# An antibody Fv against a bacterial thioredoxin-like fold

We begin with an antibody Fv whose heavy and light chains both rest on the target, a bacterial thioredoxin-like fold domain-containing protein.

Our starting design: VH: EVQLQQSGAELVRPGSSVKISCKGSGYTFTDYQMNWVKQRPGQGLEWIGQIVPKYDFTNYNGKFKGKATLTADKSSSTAYMQLSSLTSEDSAVYFCASLKNTDETLEEFWGQGTSVTVSS VL: DIVLTQSPASLTVSLGQRATISCRASESVYDDVFTFLHWYQQKPGQPPKLLIYRASTLESGIPARFSGSGSRTDFTLTINPVEADDVATYYCQQNVYGRFTFGGGTKLEIK

Its target: MSKVKVEFINTCSCCEEYGRIIRSVASGHGDKVEVKIYIAGKDFDYLKKYGPVTRGTMIINGEKRLDTLSREIIEKAVTDALARSGD

Here is the predicted structure of the unmutated complex.
Amino acid sequence: MSKVKVEFINTCSCCEEYGRIIRSVASGHGDKVEVKIYIAGKDFDYLKKYGPVTRGTMIINGEKRLDTLSREIIEKAVTDALARSGD
Amino acid sequence: EVQLQQSGAELVRPGSSVKISCKGSGYTFTDYQMNWVKQRPGQGLEWIGQIVPKYDFTNYNGKFKGKATLTADKSSSTAYMQLSSLTSEDSAVYFCASLKNTDETLEEFWGQGTSVTVSS
Amino acid sequence: DIVLTQSPASLTVSLGQRATISCRASESVYDDVFTFLHWYQQKPGQPPKLLIYRASTLESGIPARFSGSGSRTDFTLTINPVEADDVATYYCQQNVYGRFTFGGGTKLEIK
């Protein structure tokens, strides 16, 4: 049984709320979802894997990228990823 | 002892280019970002941009895009800034500053500054 | 870019008194974890010297008479008591999300 890995690259004050939403959504799934937040300008390790980004970017399992975000989009992305890992 | 040693003063003609160096010692160069700051005589501080040598990543103040080019040589622990198409507005002291920003601390070291004078 | 507005532009105090310098940011410099507002001292012919980082953390080797406070957009550097060595220009600086801006500076003098 594999965990869903959610990464978020926080790039501006306008997208900081999405980091909070991601943590909130992940906590609703217990230890099935793992979250890592990168703060652009402080954390640079994401550059190796994902390259530069220009806006807040959510990444699911190192592959699926989302840079247009809302609570609804975040919830669906996490639940869709959980459904795939549960197969 | 950590040191950032900048290259010497430059006297240059309008329209030319200049390249300033900033050599780091006493610390792990690739663990830090390098920032560049401009200060005109009697004026405040203005950020030019940064380079993260580990990933060869640069980020510029939009005001300095096309004016400044930041590079680094990891093997010699040296950062460079090239200024192009020089005018009198580019006459200033330029500082390099090495920065490591972790969850626990902020570590920061400054070079001594390099004076650039664009003669009219 | 986030504009930092310092006040006053210059300040004259007597030895032993309190100096208070304000910095106001056009947007929050808090990223839900850290506050990216820092204070520097600069004397003529020298590079800036870090005094306070992350709004209120005193840099190693800096006297305890320097302190910082504030949150999100409104910040204060306090020097109490002011000593002769404090004659300098003071800058606030932010680097939230990796883009740096400086305040316009506050020149401190002793009368």

Binder residues carry H: or L: for the heavy or light chain, and target residues have no prefix. Numbering runs sequentially along each chain. Every structure, and every mutation's effect, comes from computer prediction rather than measurement.

On one side, H:V52, H:Y55 and H:F57 of CDR-H2 cover a patch made of F44, D45, L47, K48 and P52. In the middle, K42 forms a salt bridge with H:D103 and lies against H:N101, L:F34 and L:F36. On the other side, L:Y97 spans N10 to S13 and shares I39 with L:D31. Nearby, L:E27 hydrogen-bonds to S13, and L:D32 pairs with R20 while sitting close to E16.

Each step makes a mutation in the best design so far, which we call the template.

## CDR-H2 and the light-chain loops

Step 1 is H:Y55R, and it is predicted to bind far worse. The tyrosine lies along a short target helix, touching F44, D45, L47 and K48 and hydrogen-bonding to D45. With arginine we get no reliable placement of the Fv. Plausibly, a flexible, charged chain is a poor substitute for the ring, especially beside the positive K48.

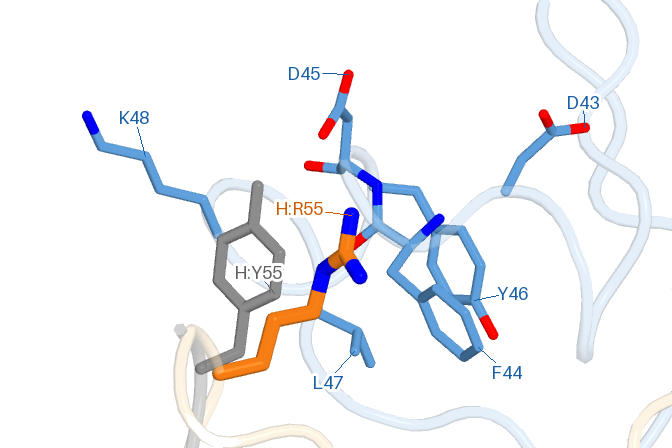
H:Y55R, laid onto the earlier design's pose beside F44, D45, L47 and K48, with the old side chain gray, the new one orange and target residues blue. Each close-up shows one of several predicted models, with close polar atoms joined by dashes; a bond that most other predictions lack is treated as absent in the text.

In step 2, L:G98L ranks worse than the template. This CDR-L3 glycine only grazes A40 and G41. The leucine variant's position on the target is uncertain, so we have no new contacts to read. There may be too little room for its side chain, or the loop may need glycine's backbone freedom.

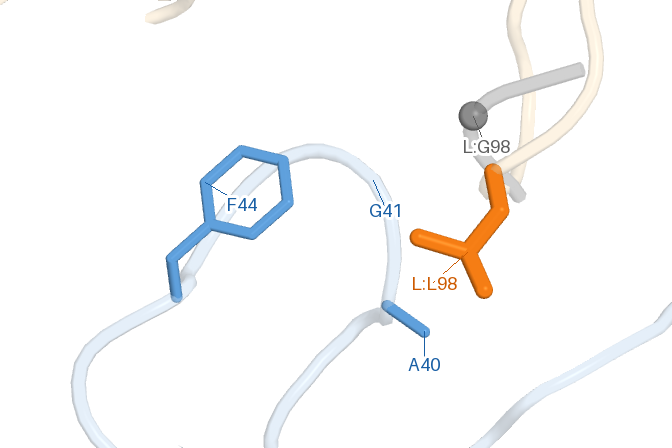
L:G98L, with target residues A40, G41 and F44.

Step 3, L:F36Q, comes out ahead in the prediction and becomes the template. The CDR-L1 phenylalanine rests against K42, whereas the glutamine just brushes it, and L:D32 also stops leaning on R20. Notice that the design improves while giving up contact, so packing does not explain the gain. Perhaps a polar amide is an easier neighbour for the charged lysine.

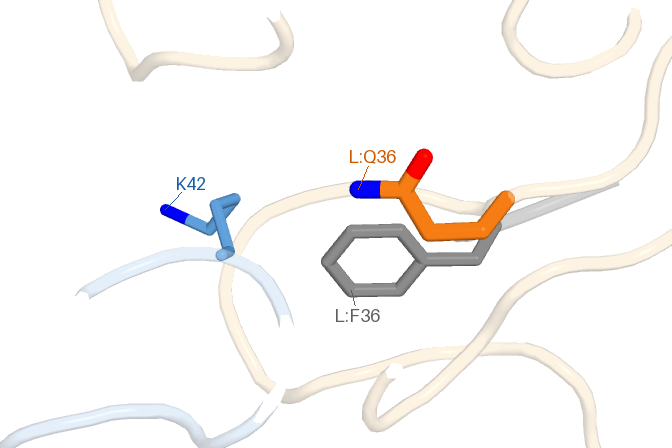
L:F36Q beside the target's K42.

With H:V52P in step 4, we expect a weaker binder. Valine and proline both sit against F44, and the variant even adds contact between H:Q33 and F44 and a salt bridge from L:D31 to K42. These contacts don't account for the loss. Proline restricts the backbone and removes its amide hydrogen, which might strain CDR-H2.

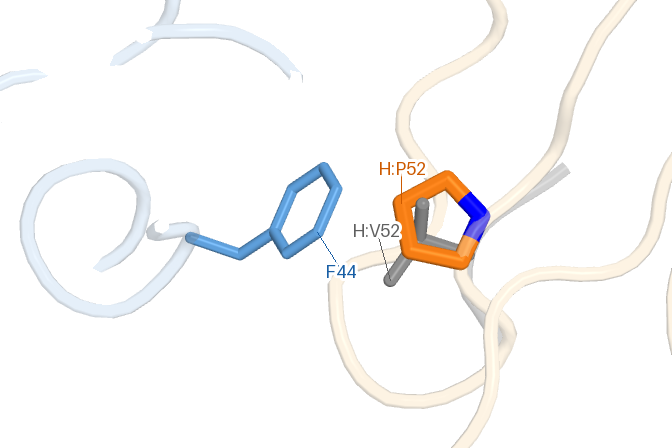
H:V52P next to the target's F44.

Step 5 brings H:Y55M, which falls far behind in the prediction. In the template, the tyrosine covers F44, L47 and K48 and bonds to D45; with methionine, no dependable arrangement emerges. Methionine is neutral, so charge cannot be the whole story of step 1. What both replacements lack is a broad, rigid ring.

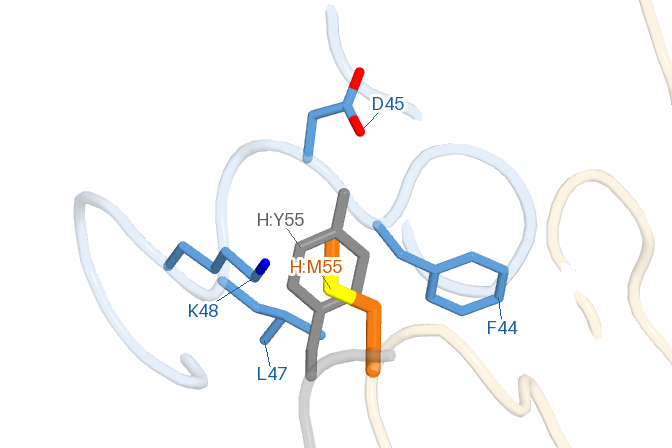
H:Y55M, with F44, D45, L47 and K48 of the target.

## Around the target's N10 to E16

Step 6, L:Y97A, is expected to be a much weaker binder. This CDR-L3 tyrosine hydrogen-bonds to N10 and lies across N10, T11, C12, S13 and I39. The alanine complex is too uncertain to interpret, but a methyl group could hardly cover that surface, and it cannot supply the hydroxyl's bond.

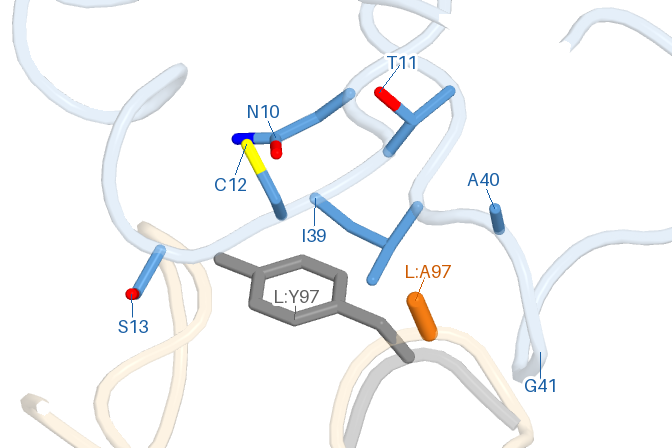
L:Y97A, with target residues N10 to S13 and I39.

In step 7, L:D32T is predicted to bind better, and it joins L:F36Q in the template. The aspartate presses against E16, putting two negative charges together. Threonine keeps the contact without the charge, which probably relieves a repulsion. L:Y97 also gives up S13 and now touches and hydrogen-bonds to E16, so part of the benefit may come through that neighbour.

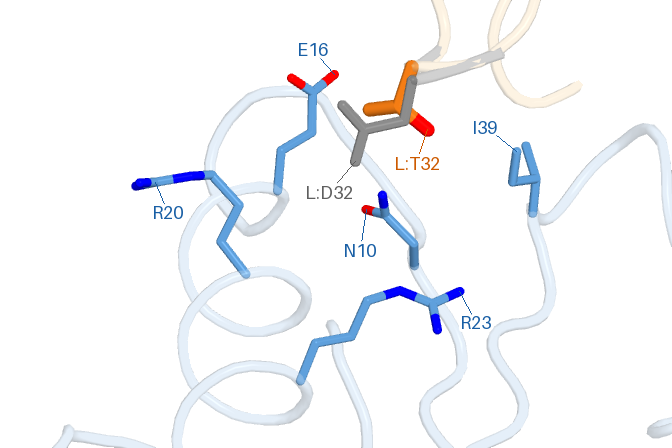
L:D32T, with the target's N10, E16, R20, R23 and I39.

Step 8 is L:Y97T, and it ranks far worse. By now the tyrosine bonds to both N10 and E16 while covering T11, C12 and I39. The threonine variant yields no trustworthy binding geometry. It does retain a hydroxyl, but so near the backbone that it presumably cannot reach the same partners.

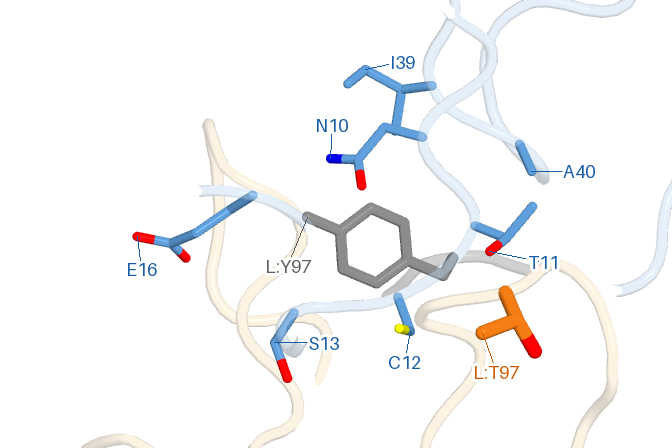
L:Y97T, shown with target residues N10 to S13, E16 and I39.

## The target surface from I39 to P52

H:F57Y, in step 9, ranks about level with the template, so we keep phenylalanine. Either ring lies against L47 and P52. Those are nonpolar side chains, and the added hydroxyl finds no hydrogen bond on the target, so it seems to be simply tolerated.

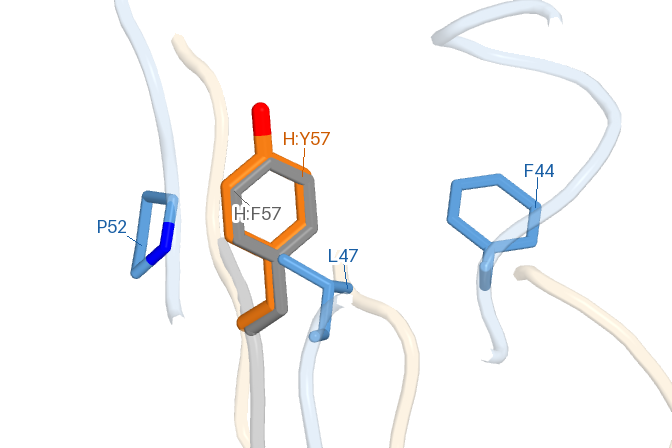
H:F57Y near the target's F44, L47 and P52.

For step 10, L:G98I, predicted binding is far worse. Where glycine skims A40 and G41, isoleucine makes real contact with T11 and A40, yet the extra contact does not help. Taken with leucine, this suggests that a bulky side chain here disturbs the loop or the seating of L:Y97 next door.

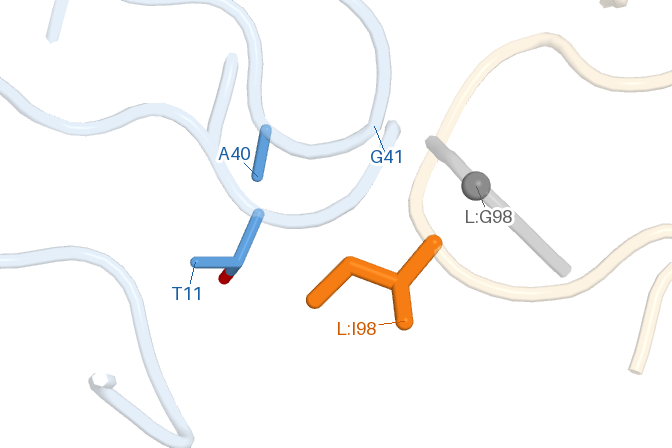
L:G98I, with target residues T11, A40 and G41.

Step 11, L:F34N, ranks better and is carried forward. In the template, this phenylalanine has no consistent contact with the target, whereas asparagine hydrogen-bonds to K42. Around it, L:D31 gains a salt bridge to K42, and H:Q33 bonds to the backbone of G41. An amide oxygen is a natural acceptor for lysine's charged tip, so the likely gain is an idle ring exchanged for a fuller polar network.

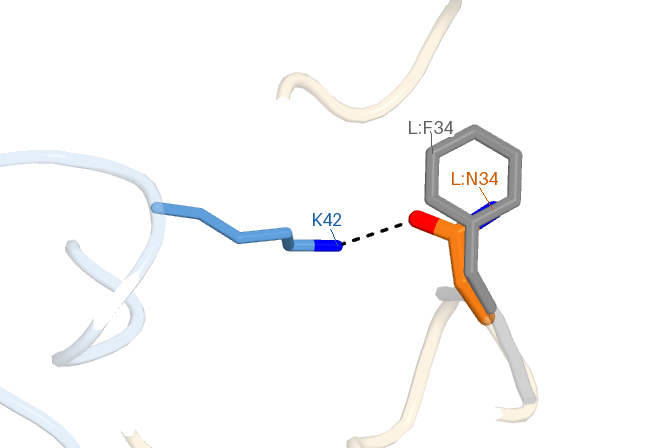
L:F34N beside the target's K42.

In step 12, L:D31I comes out far behind in the prediction. Isoleucine still touches I39, as aspartate does, but it cannot make the salt bridge to K42. The bond from H:Q33 to G41 goes too, as do the contacts of L:T32 with E16 and L:V33 with I39. A new bond from L:Y97 to the C12 backbone evidently does not compensate. The charge appears to matter more here than a hydrophobic match for I39.

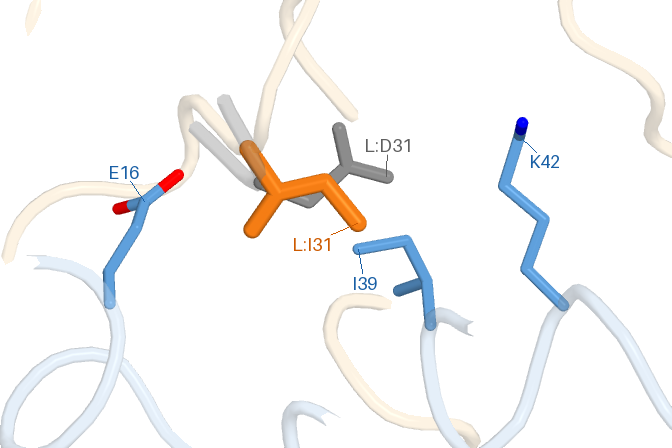
L:D31I, with E16, I39 and K42 of the target.

Step 13, H:Y55W, is predicted to bind about as well as the template, which keeps its tyrosine. Tryptophan covers the same F44, D45, L47 and K48. Its hydrogen bond goes to the F44 backbone in place of D45, and H:K54 picks up D45 in a salt bridge. Set against arginine and methionine, this points to a large aromatic face as the feature that counts.

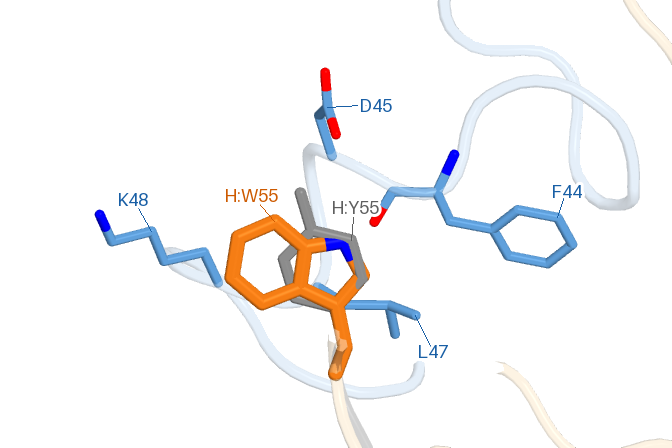
H:Y55W, with target residues F44, D45, L47 and K48.

Step 14 tries H:F57Y on the template that now carries L:F34N, and again the prediction is essentially unchanged. Tyrosine keeps phenylalanine's contacts with L47 and P52 and this time reaches F44 as well. That extra touch brings no clear advantage, and the mutation is left out.

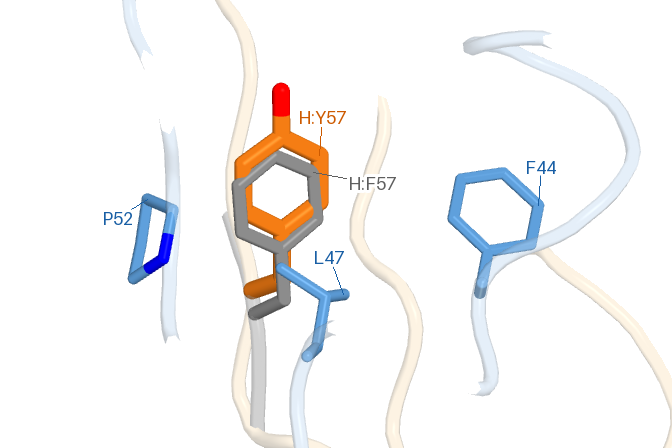
H:F57Y, drawn with the target's F44, L47 and P52.

## The flanks of the binding site

L:E27S, in step 15, makes little difference to the ranking and is not kept. Although this glutamate bonds to S13 in the starting design, it only brushes S13 in the current template. Serine has no lasting contact at all, so there is apparently little to lose here.

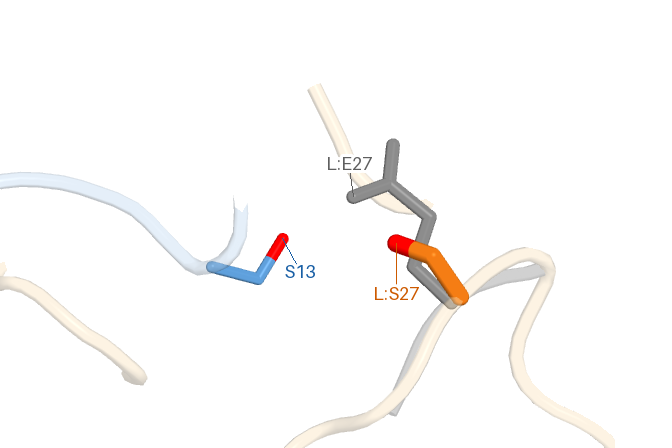
L:E27S near the target's S13.

With step 16, L:Y97N, we expect a far weaker binder. Asparagine holds on to T11 and C12 but loses N10, E16 and I39, including both hydrogen bonds. E16 finds other partners, touching L:Y30 and forming a salt bridge with L:R72, without rescuing the design. Like alanine and threonine, asparagine seems too short to span this surface.

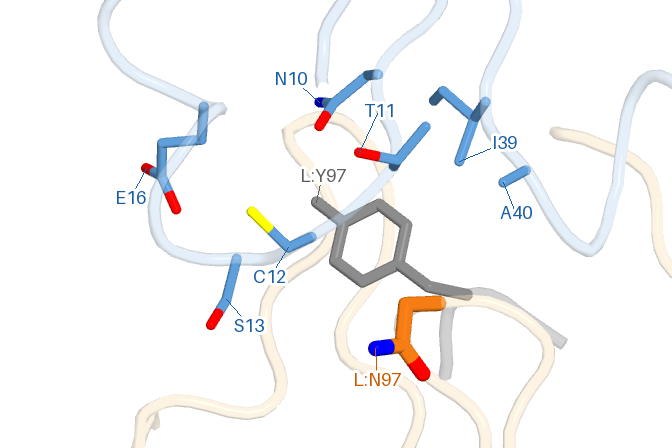
L:Y97N, with target residues N10 to S13, E16 and I39.

Step 17 is H:F57I, and it is predicted to bind worse. Phenylalanine touches both L47 and P52, while isoleucine reaches only P52. Elsewhere, H:Q33 trades its bond to G41 for contact with F44, and L:Y97 lets go of E16. Since tyrosine is tolerated, the ring's reach probably matters, and losing it may shift how the whole Fv sits.

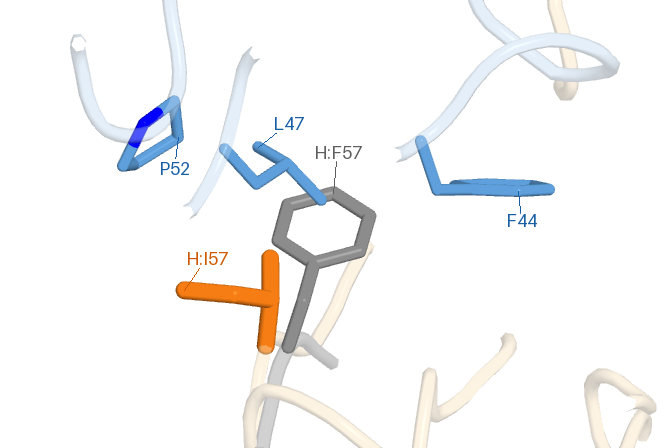
H:F57I beside F44, L47 and P52 of the target.

In step 18, L:Y30A comes out roughly even in the prediction, and the template stands. Tyrosine and alanine alike make only glancing contact with E16. The variant loses the contact between L:V33 and I39 at no evident cost. This particular ring seems to contribute little to the interface.

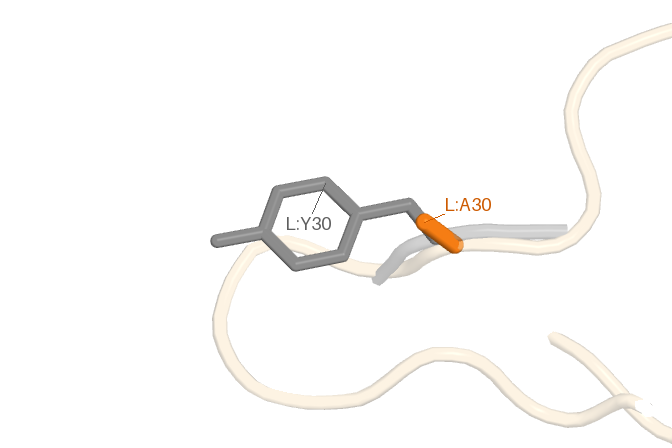
L:Y30A, with no target residue close enough to be drawn.

## The whole interface

The best design carries L:D32T/L:F34N/L:F36Q, all in CDR-L1, and is predicted to bind far better than the starting design, in a confidently modelled complex.

Here is its sequence: VH: EVQLQQSGAELVRPGSSVKISCKGSGYTFTDYQMNWVKQRPGQGLEWIGQIVPKYDFTNYNGKFKGKATLTADKSSSTAYMQLSSLTSEDSAVYFCASLKNTDETLEEFWGQGTSVTVSS VL: DIVLTQSPASLTVSLGQRATISCRASESVYDTVNTQLHWYQQKPGQPPKLLIYRASTLESGIPARFSGSGSRTDFTLTINPVEADDVATYYCQQNVYGRFTFGGGTKLEIK

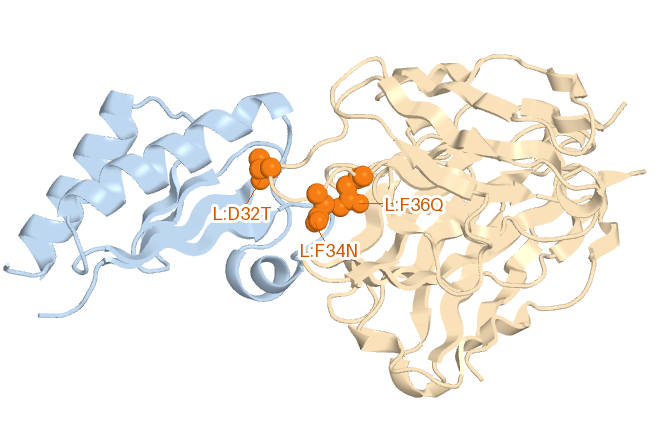
The final complex, with the target pale blue, the binder pale orange and the side chains that differ from the start as orange spheres.

So what does this target want? The predictions favor aromatic rings on both flanks. Tyrosine at L:97 spans N10 to C12 and I39 and bonds to N10 and E16. Tyrosine or tryptophan at H:55 covers the helix from F44 to K48, and phenylalanine or tyrosine at H:57 reaches both L47 and P52.

Between them, they favor polar partners around K42: aspartate at L:31, asparagine at L:34 and glutamine at L:36, alongside H:N101 and H:D103, which no step tests. Beside E16, neutral threonine at L:32 is preferred to aspartate. L:27 and L:30 appear to have room for variation.

The same predictions argue against shortening L:Y97, removing the ring at H:55 or H:57, making L:D31 hydrophobic, putting proline at H:52, or replacing L:G98 with a bulky side chain.